Student: The target is the Immunity protein 35 domain-containing protein from Flavobacterium columnare: MLTDQEMLKVAERYLEKRKGTKTIDVIIEGIYKKPYGNIYSYQSKDYIDTGNFNKSLVGNAPFLVEKETGRVVQFSTSTILEEEIKAYENGTIGKSLDLYWYPDEDRFDYK

The starting nanobody, numbered sequentially along its chain, is: DVQLQASGGGSVQAGGSLRLSCVASQNPNRIFIMGWYRQVPGSQRERVALIGITGTKYAGSVEGRFTISRDNAKNSIYLQMNNLKPEDSAVYYCRAFLLGSYWGQGTQVTVSS

Modelled complex:
Amino acid sequence: MLTDQEMLKVAERYLEKRKGTKTIDVIIEGIYKKPYGNIYSYQSKDYIDTGNFNKSLVGNAPFLVEKETGRVVQFSTSTILEEEIKAYENGTIGKSLDLYWYPDEDRFDYK
Amino acid sequence: DVQLQASGGGSVQAGGSLRLSCVASQNPNRIFIMGWYRQVPGSQRERVALIGITGTKYAGSVEGRFTISRDNAKNSIYLQMNNLKPEDSAVYYCRAFLLGSYWGQGTQVTVSS
């Protein structure tokens, strides 16, 4: 079982991995704690630092770090967070090629 | 959706202290970036202090005099304002960043010389 700090480190690694060569820096803006892990939302560092709405991200859906394994589950932008949470909890979350990130292997997968 | 309720404004003499409070209407299991901003008539709102997931930031004009803090159990942030100056007179607003941006109602701070 990962601690809150361990899950946060996984979240930060995931954001760095997703950034790749992009020039836009992001920071974690929120944590939603669940019994099975922590859900992280993120936003442009520039927007948070300056308040300039033109710097805010769009299409930046939250992601879950699972407490037991550290596996990352990337929620979809196609609906609101509450619906993605329900789908995850009910085992009906939609498939995508990069739905999961396995931090120990540094590997994306759909299963 | 976050609603924010700011309070604690008032009038004080220069050199005095005030403590502002902002309560967020949100599940205590959600922790998010919040902050204090202020506005003098005819100017844009300026950031005074932010409290994030990891750390705090202050405007240079208030550093060392103002302290932002958070009580997650009460879903609240605070601004302790010490050694107040007439230049600190403004309407103070709290703000939250959580899948968008939300503002509280302002609370007036007036510092007389």

Tutor: Every structure here, and every verdict on whether binding rises, falls or holds, is computed rather than measured.

Student: The first variant has aspartate in place of Asn29 and valine in place of Leu98. Asn29, in CDR1, rests on target Tyr32 and makes a backbone hydrogen bond with Lys33, while Leu98, in CDR3, grazes Glu29 and Ser41. Say whether the pair raises binding.

Tutor: It doesn't; predicted binding falls sharply. No reliable pose emerges, and either swap could be responsible.

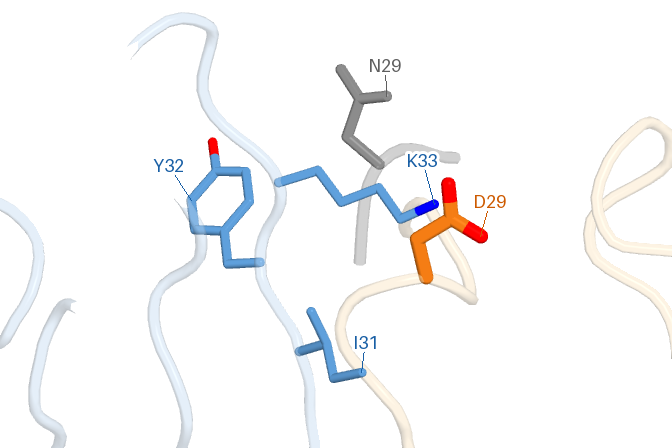
Aspartate in place of Asn29, overlaid on the parent's pose near target Ile31, Tyr32 and Lys33, with the old side chain gray, the new one orange and target residues blue. Here and below, any dashes link polar atoms that lie close in one sampled model; some don't hold up in repeat predictions, and the text doesn't count them.

Student: Phe97 in CDR3 lies against target Tyr47 and Ile48. If serine in place of Phe97 were the only difference from the parent sequence, would binding stay the same?

Tutor: No, it is predicted to decrease greatly. Serine hydrogen-bonds to target Glu29 but gives up the ring's packing, and binder Arg30 and Leu99 lose contacts too. A small polar group probably cannot cover this hydrophobic helix surface.

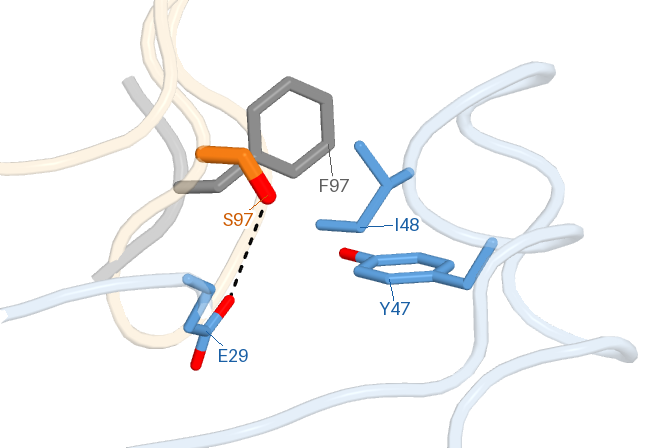
Serine in place of Phe97, with target Glu29, Tyr47 and Ile48.

Student: Arg30 in CDR1 leans on target Tyr32 and forms a salt bridge with Glu82; Arg95 in CDR3 hydrogen-bonds to Tyr47. Will glycine in place of Arg30, with phenylalanine in place of Arg95, let the binder engage more strongly?

Tutor: No, far less strongly in the model, which finds no dependable pose. Both arginines' interactions are presumably lost, but their shares cannot be separated.

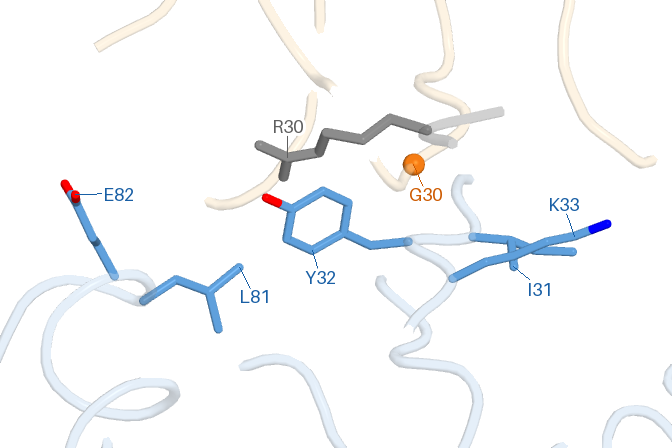
Glycine in place of Arg30, with target Tyr32, Leu81 and Glu82.

Student: Ile33 in CDR1 nestles against target Ile27, Glu29 and Ile48, and its backbone bonds to that of Glu29. Does asparagine in place of Ile33 impair binding?

Tutor: Yes, severely, by prediction. Asparagine only skims Glu29 and Ile48, and the backbone bond disappears. Binder Thr54 moves against the target's two isoleucines without making up the loss. An amide likely suits this greasy spot poorly.

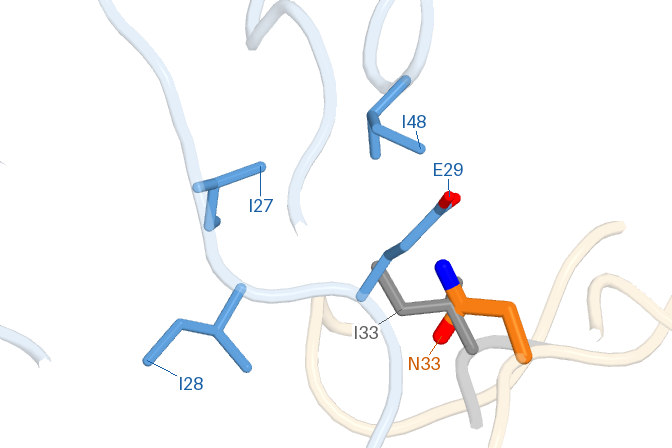
Asparagine in place of Ile33, with target Ile27, Glu29 and Ile48.

Student: Which direction does affinity move with tyrosine in place of Ile33, facing those same target residues?

Tutor: Steeply downward, as computed, and no convincing pose is found. The ring may be too bulky to fit where the two backbones meet.

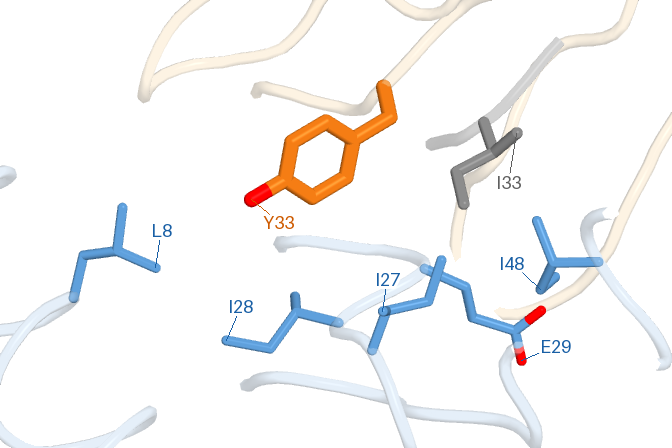
Tyrosine in place of Ile33, with target Ile27, Glu29 and Ile48.

Student: Ile53 in CDR2 lies along the target strand from Ile28 to Ile31. Say whether tryptophan in place of Ile53 raises binding.

Tutor: It doesn't; it lowers predicted binding drastically, leaving the pose uncertain. Isoleucine seems to fit closely, so a much larger side chain may push the partners apart.

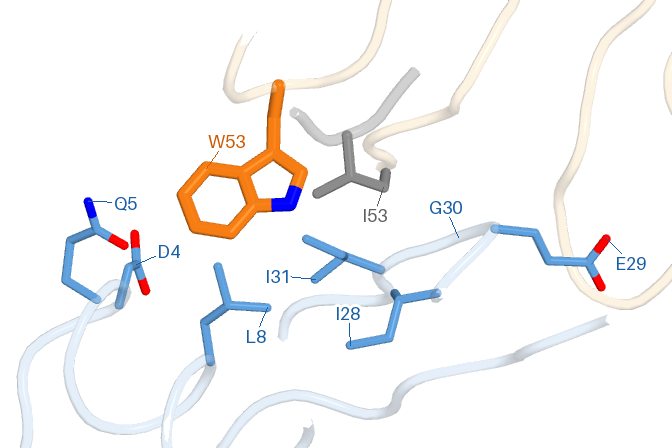
Tryptophan in place of Ile53, with target Leu8 and Ile28 through Ile31.

Student: Back to Arg30, with its packing on target Tyr32 and salt bridge to Glu82. With only tryptophan in place of Arg30, would binding remain the same?

Tutor: No, it is predicted to increase, and this becomes the parent sequence. Tryptophan spreads over target Gly30, Ile31, Tyr32 and Leu81. The salt bridge goes, as does binder Leu99's packing on Pro62 and Leu81. Glycine leaves the strand's surface open, and covering it with a flat ring apparently outweighs those losses.

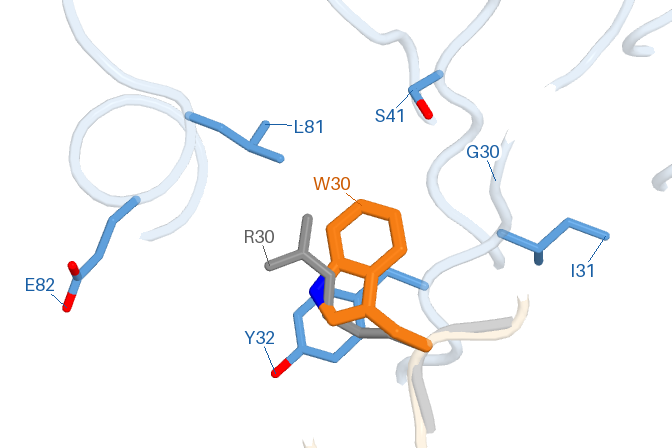
Tryptophan in place of Arg30, with target Gly30, Ile31, Tyr32, Leu81 and Glu82.

Student: Leu98 now just brushes target Glu29, Gly30 and Ser41. Will phenylalanine in place of Leu98 strengthen the engagement?

Tutor: No, the modelled engagement is much weaker. Phenylalanine keeps no lasting contact with the target. Losing such light contacts hardly explains the drop; perhaps leucine helps shape CDR3.

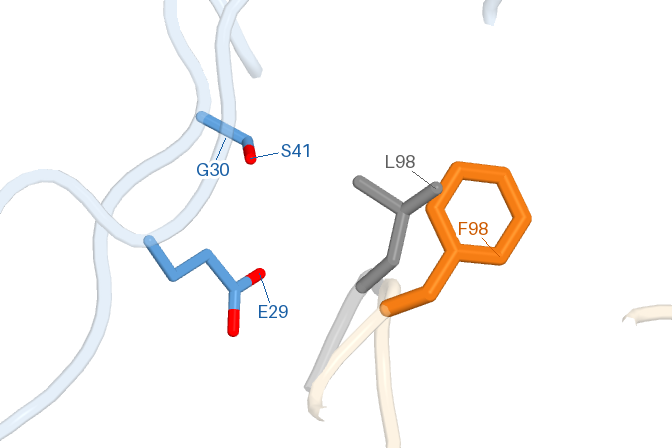
Phenylalanine in place of Leu98, with target Glu29, Gly30 and Ser41.

Student: Asn29 still meets target Tyr32 and Lys33, and Leu98 keeps its light touch. Does leucine in place of Asn29, together with aspartate in place of Leu98, impair binding?

Tutor: Yes, predicted binding is badly impaired, with no trustworthy pose. Aspartate could be repelled by target Glu29, or leucine could disturb CDR1; the pair cannot tell us which.

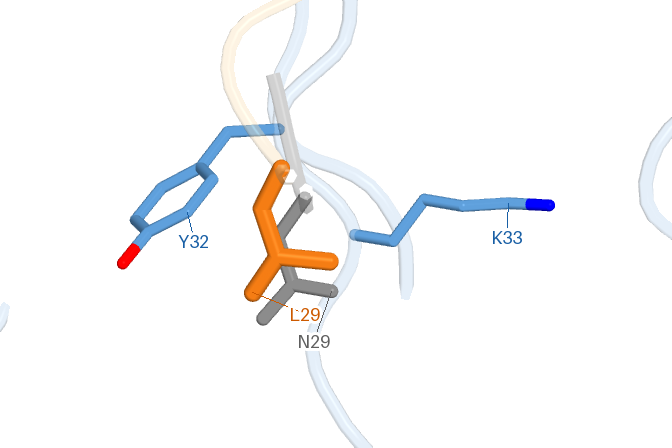
Leucine in place of Asn29, overlaid on the parent's pose beside target Tyr32 and Lys33.

Student: Gly100 in CDR3 makes only glancing contact with target Tyr47. Where does affinity go with methionine in place of Gly100?

Tutor: Downward, the prediction says. Methionine finds no steady partner on the target. The contacts explain little, though the loop may need glycine's flexibility.

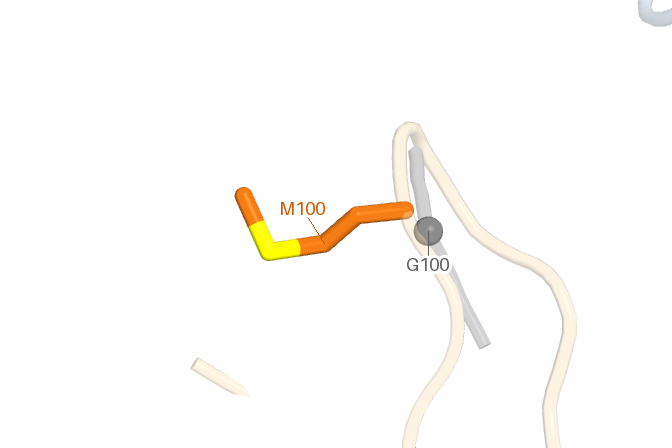
Methionine in place of Gly100, with no target residue near enough to draw.

Student: Asn27 in CDR1 grazes target Tyr32, and Leu99 in CDR3 bonds to Glu29 through its own backbone. Say whether lysine in place of Asn27, plus arginine in place of Leu99, raises binding.

Tutor: It does in the model, and both swaps join the parent sequence. Lys27 forms a salt bridge with target Glu82, which Arg30 once held. Arg99 keeps the backbone bond and rests on Pro62, while binder Trp30 also reaches Ser41. Positive charge plausibly suits these acidic surroundings, but neither swap alone can take the credit.

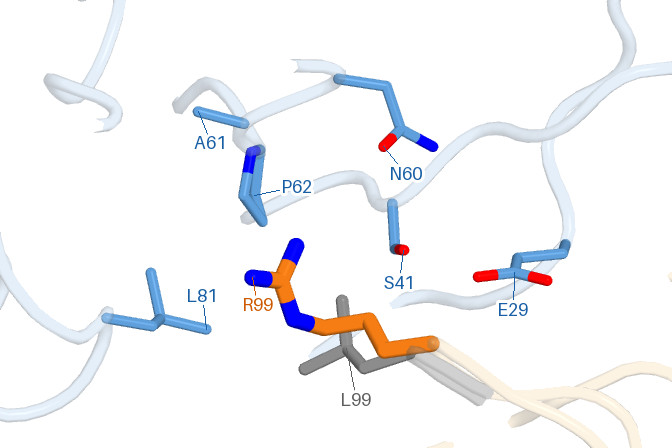
Arginine in place of Leu99, with target Glu29, Asn60, Ala61 and Pro62.

Student: If isoleucine in place of Asn29 were the sole change, at that contact with target Tyr32 and Lys33, would binding hold?

Tutor: No, it is expected to fall a long way, and no pose is credible. Here the position is tested alone. Aspartate and leucine also accompanied large losses, so asparagine's neutral amide may help set the loop for its backbone bond to Lys33.

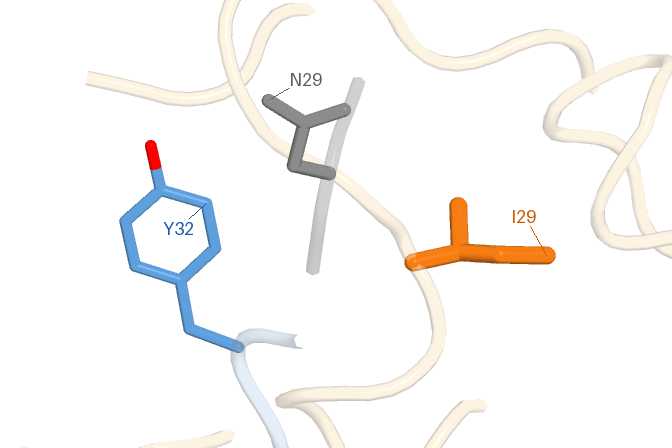
Isoleucine in place of Asn29, overlaid on the parent's pose beside target Tyr32.

Student: Phe97 covers target Tyr47 and Ile48, while Arg99 touches Glu29 and Pro62. Will alanine in place of both let the binder hold more tightly?

Tutor: No, far less tightly, as predicted. Ala97 scarcely reaches Glu29 and Ile48, and Ala99 keeps the backbone bond but leaves Pro62. The earlier serine result suggests that losing Phe97 could be enough, though the other swap may contribute.

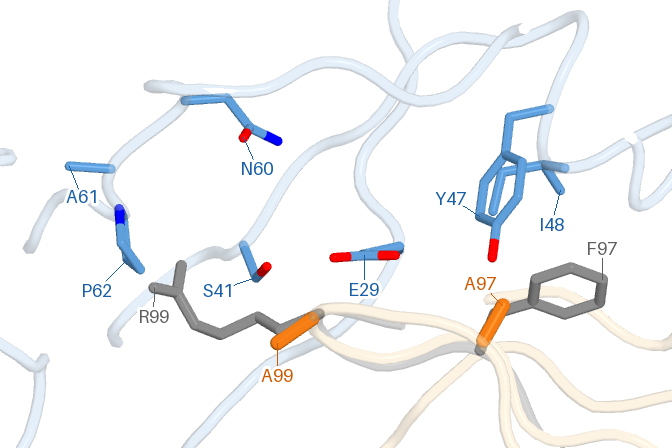
Alanine in place of Phe97 and Arg99, with target Glu29, Tyr47, Ile48 and Pro62.

Student: Does histidine in place of Ile33, against target Ile27, Glu29 and Ile48, impair binding?

Tutor: Yes, the computed loss is large. Histidine retains the backbone pairing, adds a hydrogen bond to Glu29's backbone and still packs on Glu29 and Ile48, but it misses Ile27. With asparagine and tyrosine also faring poorly, a snug aliphatic fit seems to matter more than extra hydrogen bonding.

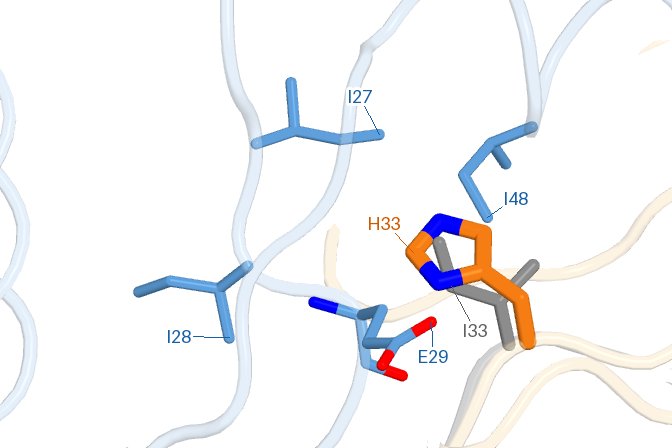
Histidine in place of Ile33, with target Ile27, Glu29 and Ile48.

Student: Trp30 spans target Gly30 to Tyr32, Ser41 and Leu81, and Phe97 sits on Tyr47 and Ile48. Which way does affinity move with arginine in place of Trp30 and tyrosine in place of Phe97?

Tutor: Sharply downward in the prediction. Arg30 holds only Tyr32, and Tyr97 only Ile48. Binder Lys27 also loses its salt bridge, and Ile33 loses target Ile27. Arginine already trailed tryptophan here, so the cost of tyrosine's hydroxyl remains unclear.

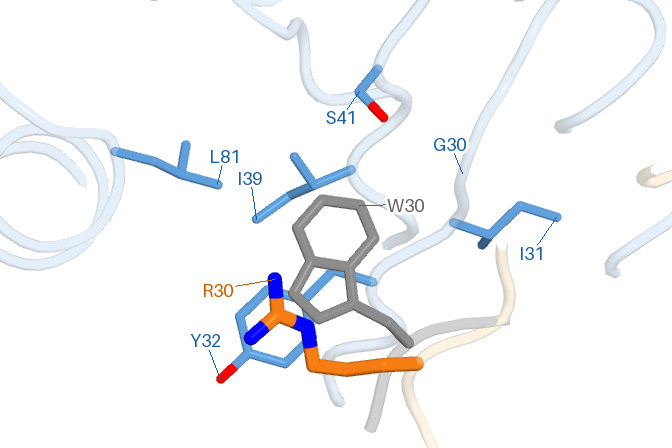
Arginine in place of Trp30, with target Gly30, Ile31, Tyr32, Ser41 and Leu81.

Student: Say whether tyrosine in place of Trp30, over that same broad patch, raises binding.

Tutor: It doesn't; modelled binding drops. Tyrosine keeps target Ile31 and Tyr32 but gives up Gly30, Ser41 and Leu81. Being aromatic is apparently not enough, and tryptophan's wider double ring probably makes the difference.

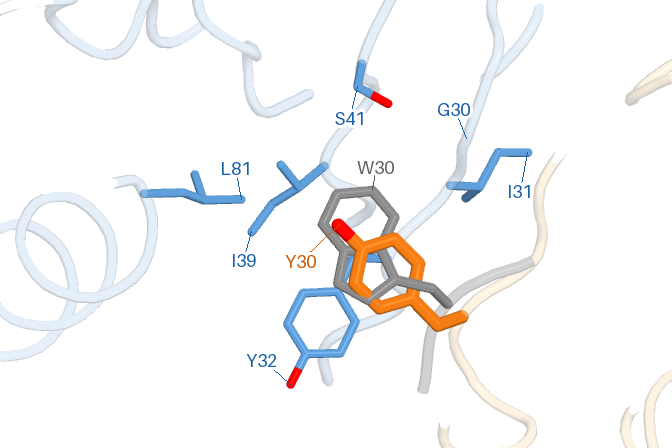
Tyrosine in place of Trp30, with target Gly30, Ile31, Tyr32, Ser41 and Leu81.

Student: Arg95 now only skims target Tyr47 and Gly51, and Arg99 meets Glu29 and Pro62. With glutamine in place of Arg95 and leucine in place of Arg99, would binding remain the same?

Tutor: No, a decrease is predicted. Gln95 has no stable contact, Leu99 preserves arginine's contacts, and binder Ile33 slips off target Ile27. Removing positive charge near an acidic surface may be the cause, but it cannot be pinned on either swap.

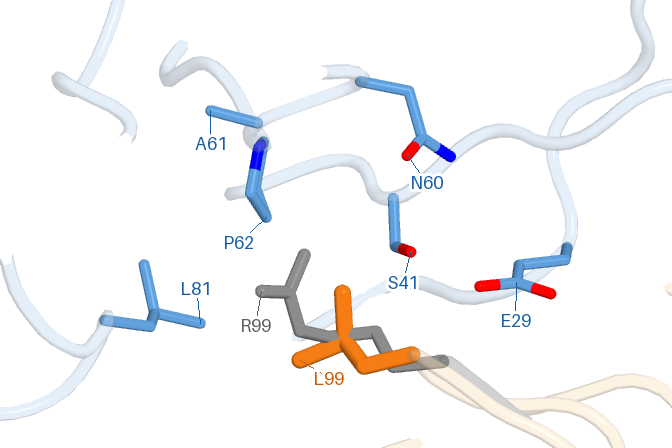
Leucine in place of Arg99, with target Glu29, Asn60, Ala61 and Pro62.

Student: Binder Ile31 in CDR1 pairs backbone to backbone with target Ile31, and Ile33 packs on Ile27, Glu29 and Ile48. Will phenylalanine in place of Ile31, with valine in place of Ile33, give stronger engagement?

Tutor: No, it is expected to be much weaker. The backbone bonds survive, but Val33 packs only on Glu29. Valine may be too short to reach the target's isoleucines, although Phe31 could share the blame.

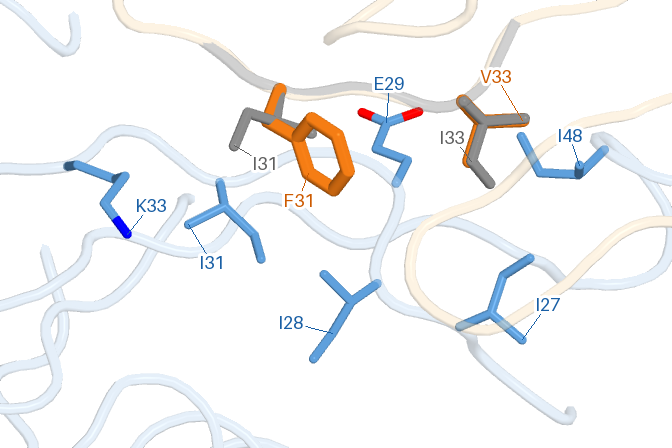
Phenylalanine in place of Ile31 and valine in place of Ile33, with target Ile27, Glu29, Ile31 and Ile48.

Student: Which design comes out best overall?

Tutor: The one carrying Lys27, Trp30 and Arg99. It is predicted to bind far better than the start, with a confidently modelled interface: DVQLQASGGGSVQAGGSLRLSCVASQKPNWIFIMGWYRQVPGSQRERVALIGITGTKYAGSVEGRFTISRDNAKNSIYLQMNNLKPEDSAVYYCRAFLRGSYWGQGTQVTVSS

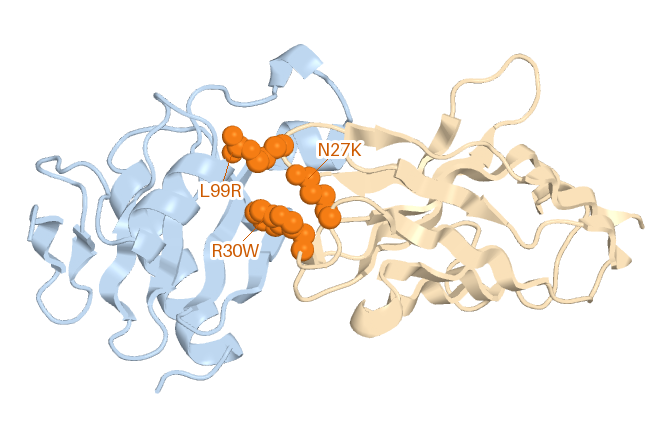
The whole final complex, with the target pale blue, the binder pale orange and side chains that differ from the start as orange spheres.

Student: So what does this target want from a binder?

Tutor: The predictions favor a CDR1 whose backbone pairs with the target strand, through binder Asn29, Ile31 and Ile33 opposite target Lys33, Ile31 and Glu29. Position 29 does best with asparagine. Around that pairing they favor closely fitted nonpolar side chains: a broad tryptophan at 30, isoleucine at 33 between target Ile27 and Ile48, isoleucine at 53 along the strand, and phenylalanine at 97 on Tyr47 and Ile48.

Positive charge appears welcome around this core. Binder Lys27 pairs with target Glu82, while framework Arg47 and CDR2 Lys57, neither of them varied, pair with Asp49. Arg99 rests on Pro62, though its benefit is seen only alongside Lys27.

The predictions argue against polar or aromatic residues at 33, extra bulk at 53, and smaller side chains at 30 or 97. They also favor leaving Leu98 and Gly100 alone, since even these lightly touching residues prove costly to replace.